# Side-chain replacements in a minibinder against a Lactobacillaceae metal-binding protein

Target, a metal-binding protein from Lactobacillaceae (possibly a single domain): MKLAKKQLVKYQENPLLLDTELDLAALAQERFPDLILEISPLKVIGKVQYDASDIVSLNVQVSGEVVLPSTRSMEPVALAINLGIQERYVGKPEQLDQFEEDEAVFLLENDQLDVDQVILDNLVAMFPSQVLTPAEAANQEFPKGNDWQVISESNYDEQPAQVLEDVEDPRWAKLNDFFEK

Starting binder, 71 residues: SAALSGAASELLMEMIHRVKEALEEGVDPEEILEEVEKVMDALGFSEEDRVFLRRIVIRVPARAKRQAARQ

In silico complex, binder last:
Amino acid sequence: MKLAKKQLVKYQENPLLLDTELDLAALAQERFPDLILEISPLKVIGKVQYDASDIVSLNVQVSGEVVLPSTRSMEPVALAINLGIQERYVGKPEQLDQFEEDEAVFLLENDQLDVDQVILDNLVAMFPSQVLTPAEAANQEFPKGNDWQVISESNYDEQPAQVLEDVEDPRWAKLNDFFEK
Amino acid sequence: SAALSGAASELLMEMIHRVKEALEEGVDPEEILEEVEKVMDALGFSEEDRVFLRRIVIRVPARAKRQAARQ
Repeated sequence: MKLAKKQLVKYQENPLLLDTELDLAALAQERFPDLILEISPLKVIGKVQYDASDIVSLNVQVSGEVVLPSTRSMEPVALAINLGIQERYVGKPEQLDQFEEDEAVFLLENDQLDVDQVILDNLVAMFPSQVLTPAEAANQEFPKGNDWQVISESNYDEQPAQVLEDVEDPRWAKLNDFFEK
Repeated sequence: SAALSGAASELLMEMIHRVKEALEEGVDPEEILEEVEKVMDALGFSEEDRVFLRRIVIRVPARAKRQAARQ
């Protein structure tokens, strides 16, 4: 779903209401082929607004299901999606100067809002660092360190995997140097 | 090849996790972004992935701030 900014100006007084279903499977496979194994149709409920300051606002709730590889075994793990997105968009870079750095305000690309891309990017941003199958979660030692939870699984343990850094790939080495403290 | 595609996805995922970890540790987002740009240049990330990673540095803190305000 791509919404041109010039189409959105008519929603200044009354917002564009969204109550729809989006199929992001093709986009997810294109953008994140080894991260997102499957994604259900997503229910999207909310609104897109335009204000007199030439700012587009997106406020939606997204629900559905995604399948990710386990961070331990790479086996498929189903996660329930229940994600709220509140972002604003501007048509000109200079408009960004009026917002705090931690506000979710972005420049519109090609003068359009790509709702599919925004939803997918926000989903990936929220994915937990540890993803375990029900069997793997049941074998975890207590206590738990993280309260991330999926409807189809037990509580996750945020304890880091023992892995990583086992590869001499220069790309991994560069990444480790980035976060060296 | 498929191996190259798989490796690119692994790099992107690792960048996401490292950015989120640095933000949780209180590293200045401007410093995180500066280092992210250097890594993306060195490893030749696509423009699409660069835009995504730049925006992660903003989306993660903004989401955390919004969730805290609801409590």

In the starting model, binder helices 1 and 2 met a hydrophobic target helix bearing Trp172, Leu175, Phe178 and Phe179. Helix 3 ran from target Phe32, past Val124 and Ala125, to an acidic patch around Glu87 and Asp121. All structures and binding outcomes here came from computational prediction, and none was measured.

Each step was compared with the working design, the best one up to that point. Residues belong to the binder unless assigned to the target.

## The acidic patch and surrounding contacts

Step 1 combined p.Glu10Tyr, p.Val19Ile and p.Arg66Ser, which were predicted to be harmless but offered no gain and were not kept. Position 10 left target Trp172 for Asp34 and Leu164, while Ile19 made no stable contact. Ser66 lost the arginine's hydrogen bond to the target Gly84 backbone, suggesting that this bond was dispensable or compensated.

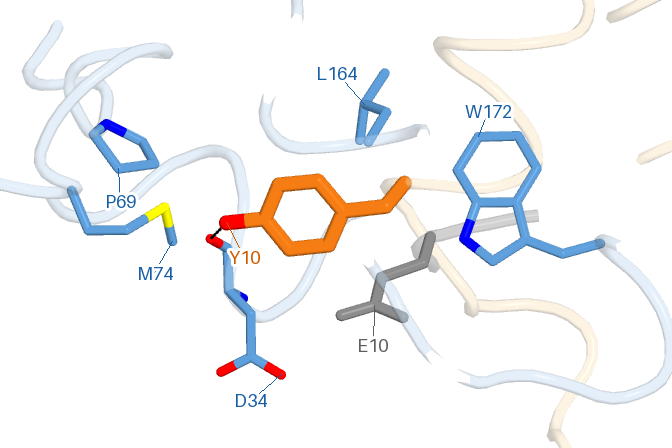
The p.Glu10Tyr replacement near target Asp34, Leu164 and Trp172, with the old side chain gray, the new one orange and target residues blue. Dashes in these pictures mark polar contacts in a single prediction; a bond that most other predictions lack is treated as absent in the text.

In step 2, p.Glu35Val, p.Arg59Tyr and p.Arg66Gln were predicted to be severely harmful. Arg59, on helix 3, had formed salt bridges with target Glu87 and Asp121. Tyrosine hydrogen-bonded to the former but could not supply the charge, a plausible cause of the decline. The binder shifted and Gln66 lost contact, although Val35 still rested on target Phe178.

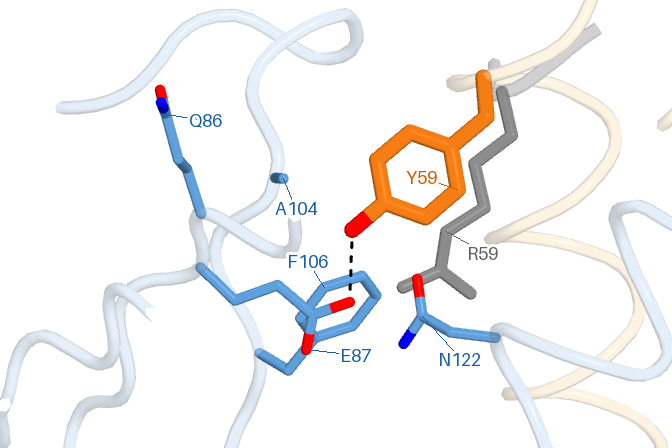
The p.Arg59Tyr replacement near target Glu87, Ala104 and Asn122, with the old binder superposed on the new pose.

Step 3 introduced p.Arg18Ala, p.Lys20Gly, p.Ala22Ser and p.Glu48Gly, a set predicted to be harmful and so discarded. The pose changed, and helix 1 lost hydrogen bonds from Arg18 to target Asn176 and from Lys20 to the target backbone at Ala125 and Phe127. Ser22 left target Phe179, and Gly48 could not pair with target Arg31. The glycines may also have loosened their helices.

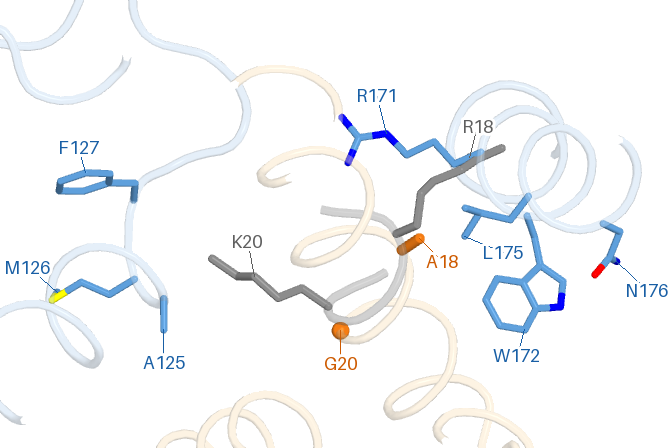
The p.Arg18Ala and p.Lys20Gly replacements with target Ala125, Phe127, Trp172 and Asn176.

For p.Glu14Asp, p.Arg55Met and p.Arg59Lys in step 4, the predicted effect was severely harmful. No reliable pose emerged. Glu14 had touched target Leu175, and Arg55 had paired with target Glu109, which methionine cannot do. Lys59 preserved the charge but lacked arginine's broad hydrogen-bonding group, so charge alone may not have sufficed.

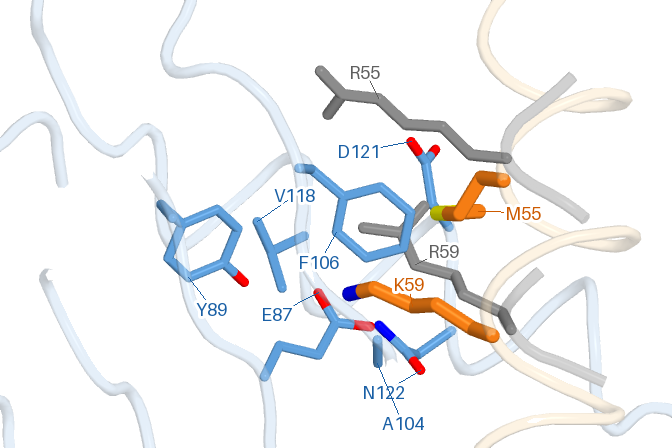
The p.Arg59Lys and p.Arg55Met replacements, superposed on the earlier pose near target Glu87, Phe106 and Asp121.

## The aromatic surfaces

Step 5 comprised p.Ala22Leu, p.Glu30Asp, p.Glu48Asp and p.Ile58Ala. These were predicted to be harmless, and the working design stood. Leu22 stayed on target Phe179, and Asp30 remained near like charges, including target Glu101. Asp48 lost the salt bridge to target Arg31, and Ala58 only grazed target Phe106, so neither original contact appeared essential.

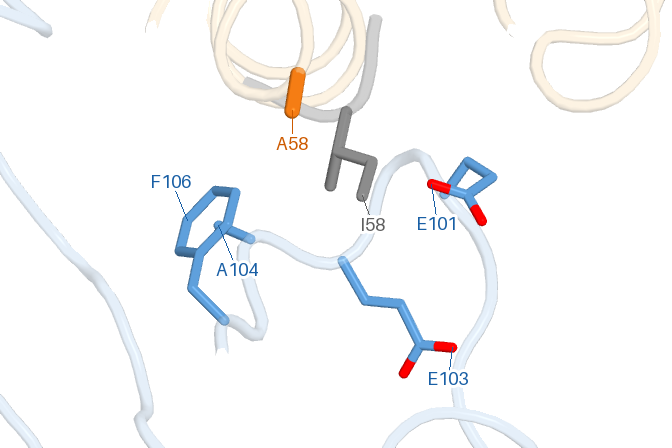
The p.Ile58Ala replacement beside target Glu101 and Phe106.

The step 6 replacements, p.Glu14Ile, p.Val36Lys, p.Glu48Asp and p.Arg66Met, were predicted to be harmful. Ile14 reached target Trp172 and Phe179, and Met66 touched target Gln86, but Lys36 gave up valine's packing on target Phe178. Since Asp48 and the loss of Arg66 had been tolerated before, a charge on the hydrophobic face of helix 2 was a reasonable suspect.

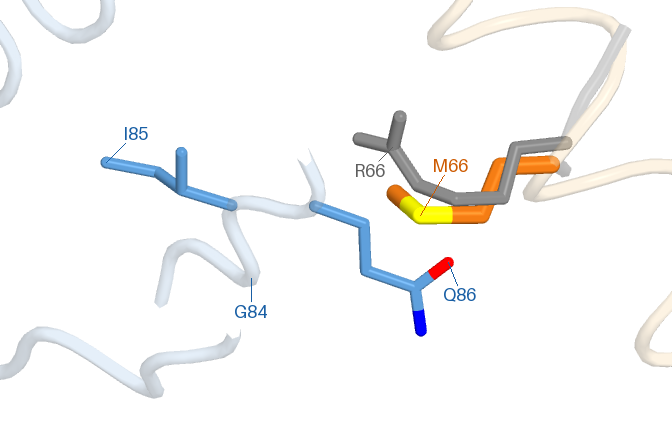
The p.Arg66Met replacement beside target Gly84, Ile85 and Gln86.

Step 7 brought together p.Glu10Ser, p.Ile32Phe, p.Ala42Ser and p.Arg59Phe, with a severely harmful predicted result. Ser10 stayed on target Trp172, Ser42 drew back from target Lys174, and Phe32 gained packing on target Phe178 and Phe179. In the shifted pose, Phe59 lay on target Met126 while Arg55 took over the salt bridges to target Glu87 and Asp121. The acidic patch seemed to attract an arginine even at the cost of moving the binder.

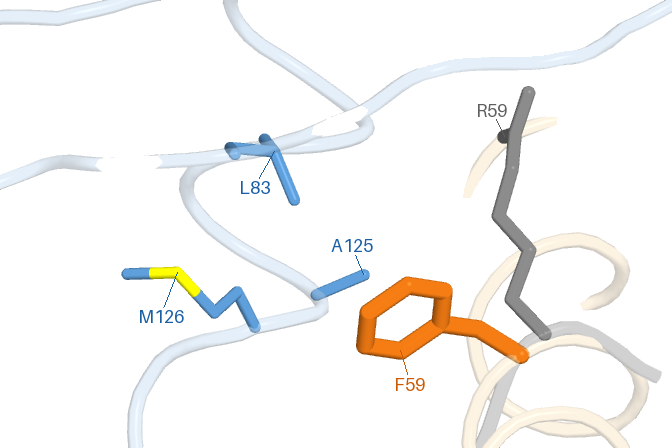
The p.Arg59Phe replacement near target Leu83, Ala125 and Met126, with the old binder superposed on the new pose.

## Helix 1 and the middle of helix 3

In step 8, p.Glu10Arg, p.Arg18Ala and p.Arg59Phe were predicted to be severely harmful. The complex could not be modelled with confidence, leaving the new contacts unknown. The set removed the side chains that had bonded to target Asn176 and to the acidic patch.

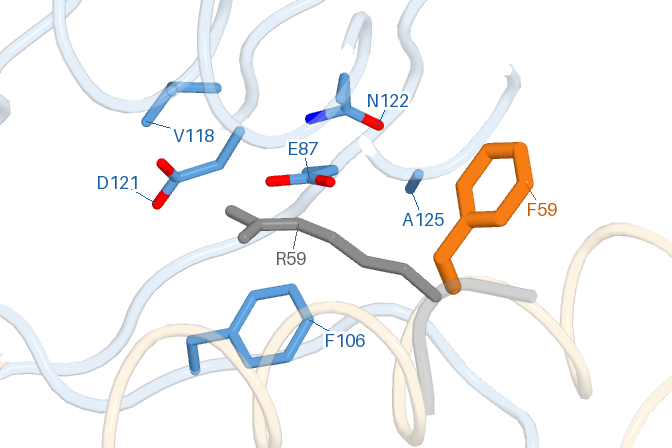
The p.Arg59Phe replacement, superposed on the earlier pose near target Glu87, Phe106 and Asp121.

Step 9, with p.Leu11Ser, p.Leu12Val and p.Arg59His, was also predicted to be severely harmful. The binder moved, Ser11 lost target Arg171, and Val12 lost target Phe32. His59 hydrogen-bonded to target Glu87 and Asn122 but formed no salt bridge, as expected of a shorter, mostly neutral side chain.

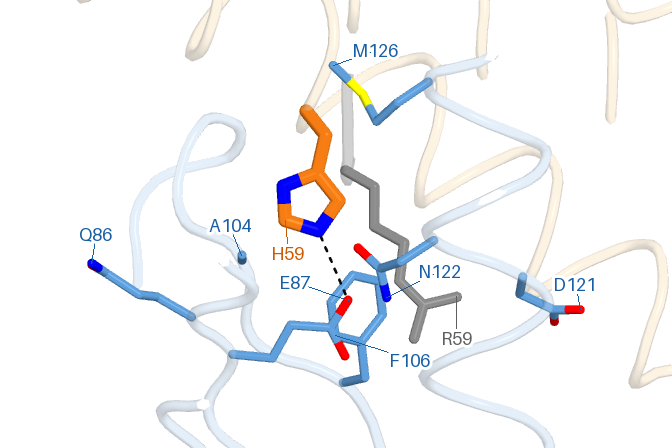
The p.Arg59His replacement with target Glu87, Asp121 and Asn122.

Step 10 joined p.Leu11Ala, p.Arg18Gln, p.Lys20Arg and p.Phe52Tyr, which were predicted to be helpful and entered the working design. Arg20 preserved the hydrogen bonds to the target backbone at Ala125 and Phe127, where arginine is well suited to meet carbonyl oxygens. Gln18 settled on target Leu175, Ala11 made no stable contact, and Tyr52 lay against target Arg31 and Phe32. The binder shifted, and its N-terminus engaged the target, with Leu4 bonding backbone to backbone with target Arg31. That added surface may explain the gain, which could not be assigned to any one replacement.

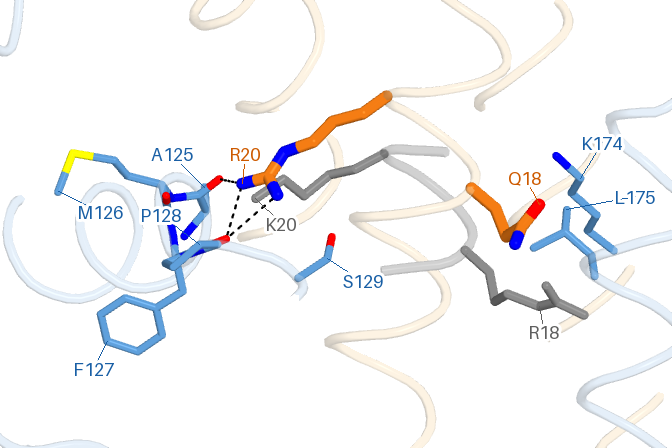
The p.Lys20Arg and p.Arg18Gln replacements with target Ala125, Phe127 and Leu175.

Against this new working design, p.Glu14Asn, p.Val27Lys, p.Ile56Thr and p.Arg59Pro in step 11 were predicted to be severely harmful. No dependable pose was found. Positions 14 and 27 had made no stable contact, whereas Ile56 had packed among target Phe32, Asp121, Val124 and Ala125. Threonine made that position polar, and proline removed the neighboring salt bridges and probably distorted helix 3.

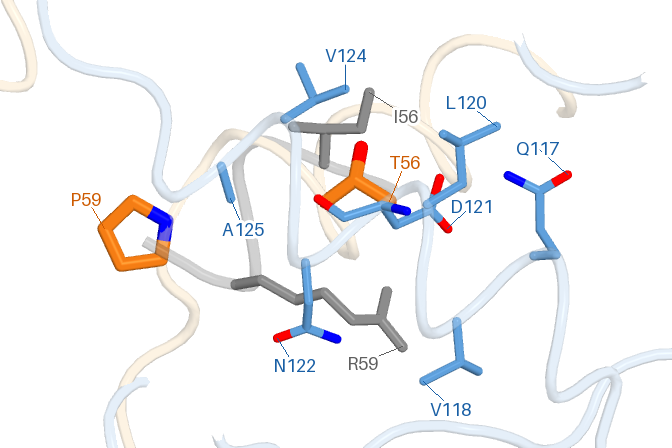
The p.Arg59Pro and p.Ile56Thr replacements, superposed on the earlier pose near target Asp121, Val124 and Ala125.

## Helix 3 and the target loops

Step 12 consisted of p.Glu14Arg, p.Tyr52Thr and p.Ala62Phe. The combination was predicted to be helpful and was carried forward. Arg14 turned an idle position into a salt bridge with target Glu168 and also lay on target Trp172. Phe62 extended alanine's contact with target Asp102 and Ala104 to Glu103 and Phe106, while the smaller Thr52 still touched target Phe32. Both the charge pairing and the wider packing could have contributed.

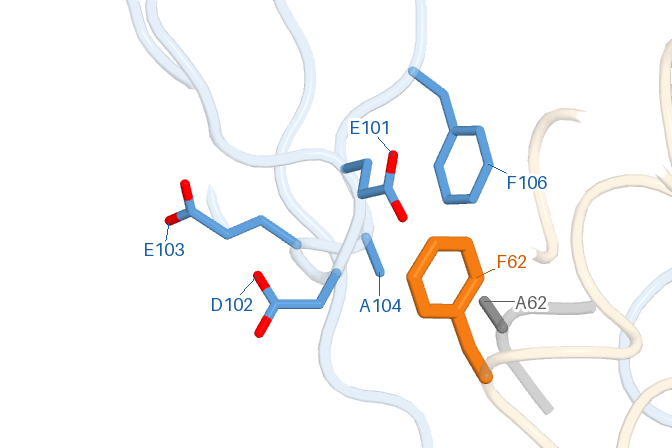
The p.Ala62Phe replacement against target Asp102, Glu103, Ala104 and Phe106.

In step 13, p.Glu21Asp, p.Arg55Phe and p.Ile56Leu had a severely harmful predicted effect, yielding no trustworthy pose. Glu21 had only brushed target Ala161, making helix 3 the likelier source. Phe55 could not reproduce the salt bridge that Arg55 now made with target Asp121, and leucine may have fitted poorly where the β-branched isoleucine had sat.

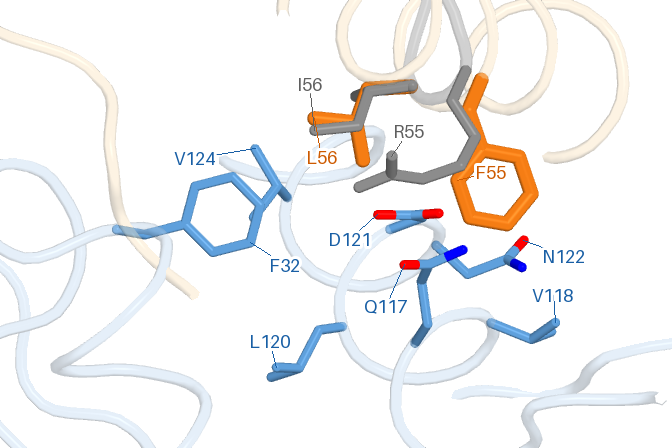
The p.Arg55Phe and p.Ile56Leu replacements, superposed on the earlier pose near target Phe32, Asp121 and Val124.

Step 14 applied p.Ala11Leu, p.Asp28Glu, p.Ile56Thr and p.Phe62Trp, together predicted to be severely harmful. Thr56 lost target Phe32 and Asp121, and Trp62, despite its size, retained only target Ala104. The pose shifted, Leu11 moved from target Trp172 to Arg171, and the Leu4 backbone bond disappeared. Moving position 28 away from the like charge of target Glu101 evidently did not offset these losses.

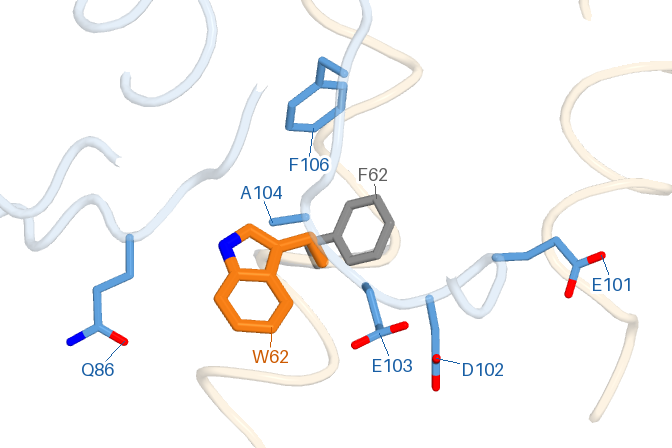
The p.Phe62Trp replacement near target Glu103, Ala104 and Phe106.

## Backbone contacts and interface edges

The step 15 set, p.Glu10Gln, p.Ile16Val, p.Arg20Ala and p.Arg63Leu, was predicted to be harmful. Gln10 scarcely reached target Trp172, and Val16 traded target Val124 for Ala125. Ala20 lost the hydrogen bonds to the target backbone from Ala125 to Phe127. Leu63 packed on target Ala125 and Met126 but could not bond to target Gly84 and Asn122 as arginine had. Nonpolar side chains probably left these polar groups without partners.

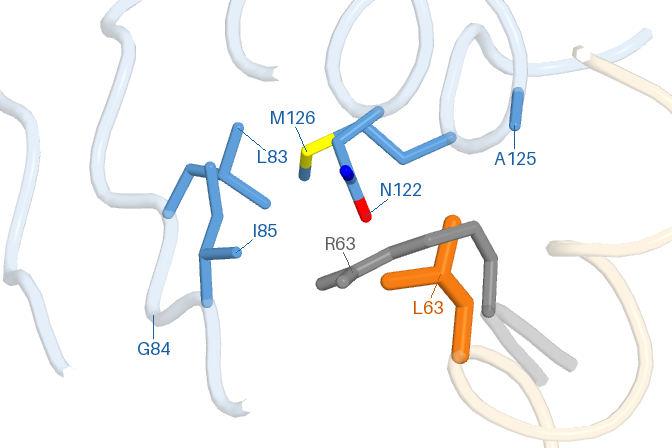
The p.Arg63Leu replacement with target Gly84, Asn122, Ala125 and Met126.

In step 16, p.Glu30Ser, p.Leu43Phe and p.Lys65Arg were predicted to be harmless, without displacing the working design. Ser30 removed a like charge near target Glu101, but Phe43 lost contact with target Arg171 and Trp172, and Arg65 touched target Asp102 without the former salt bridge. These effects may have been small or may have cancelled.

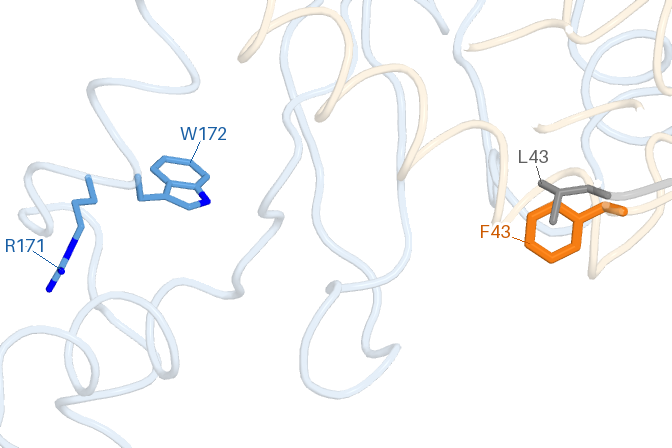
The p.Leu43Phe replacement near target Arg171 and Trp172.

Step 17 tested p.Ala11Val, p.Met15Ile and p.Arg63Gln, which were predicted to be harmless and were not adopted. Val11 stayed on target Trp172, while position 15 moved from there to target Leu175. Gln63 kept the hydrogen bonds to target Gly84 and Asn122, suggesting that this position needed hydrogen-bonding ability more than charge.

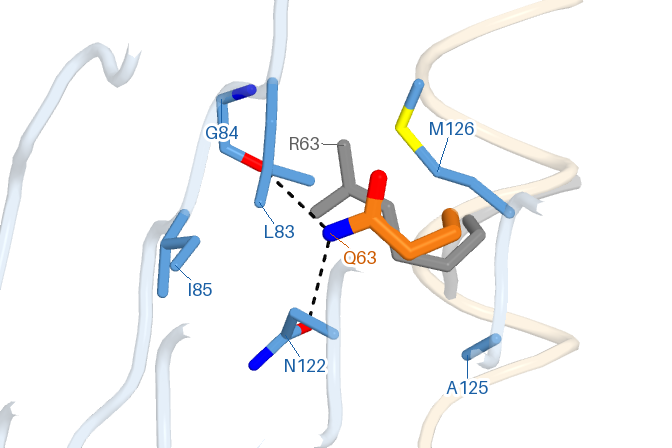
The p.Arg63Gln replacement with target Gly84, Asn122 and Met126.

## The complete interface

The best design was that of step 12. It differed from the start by p.Leu11Ala, p.Glu14Arg, p.Arg18Gln, p.Lys20Arg, p.Phe52Thr and p.Ala62Phe, and was predicted to bind better, with a confidently modelled interface.

Final binder: SAALSGAASEALMRMIHQVREALEEGVDPEEILEEVEKVMDALGFSEEDRVTLRRIVIRVPFRAKRQAARQ

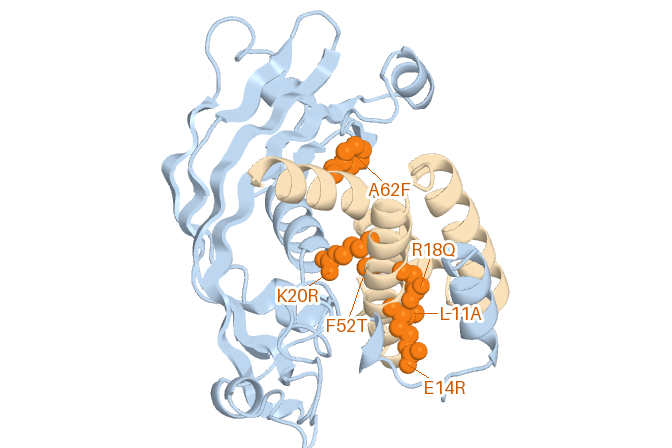
The final complex, with the target pale blue, the binder pale orange and side chains that differ from the start shown as orange spheres.

The predictions favored Arg55 and Arg59 facing the target's acidic patch, with Ile56 packed between them against target Phe32 and Val124. Every variant altering one of these fared much worse, although each carried other replacements too. They also favored a long hydrogen-bond donor at position 20 for the target backbone, and arginine or glutamine at 63 for target Gly84 and Asn122. Arg14 opposite target Glu168 and Phe62 on target Phe106 arrived together and shared in a predicted gain.

Positions 10, 11, 30, 48 and 66 appeared more permissive. The predictions argued against removing either central arginine, reshaping position 56, placing nonpolar residues at both 20 and 63, and, more tentatively, putting a charge at position 36 on the face that met target Phe178.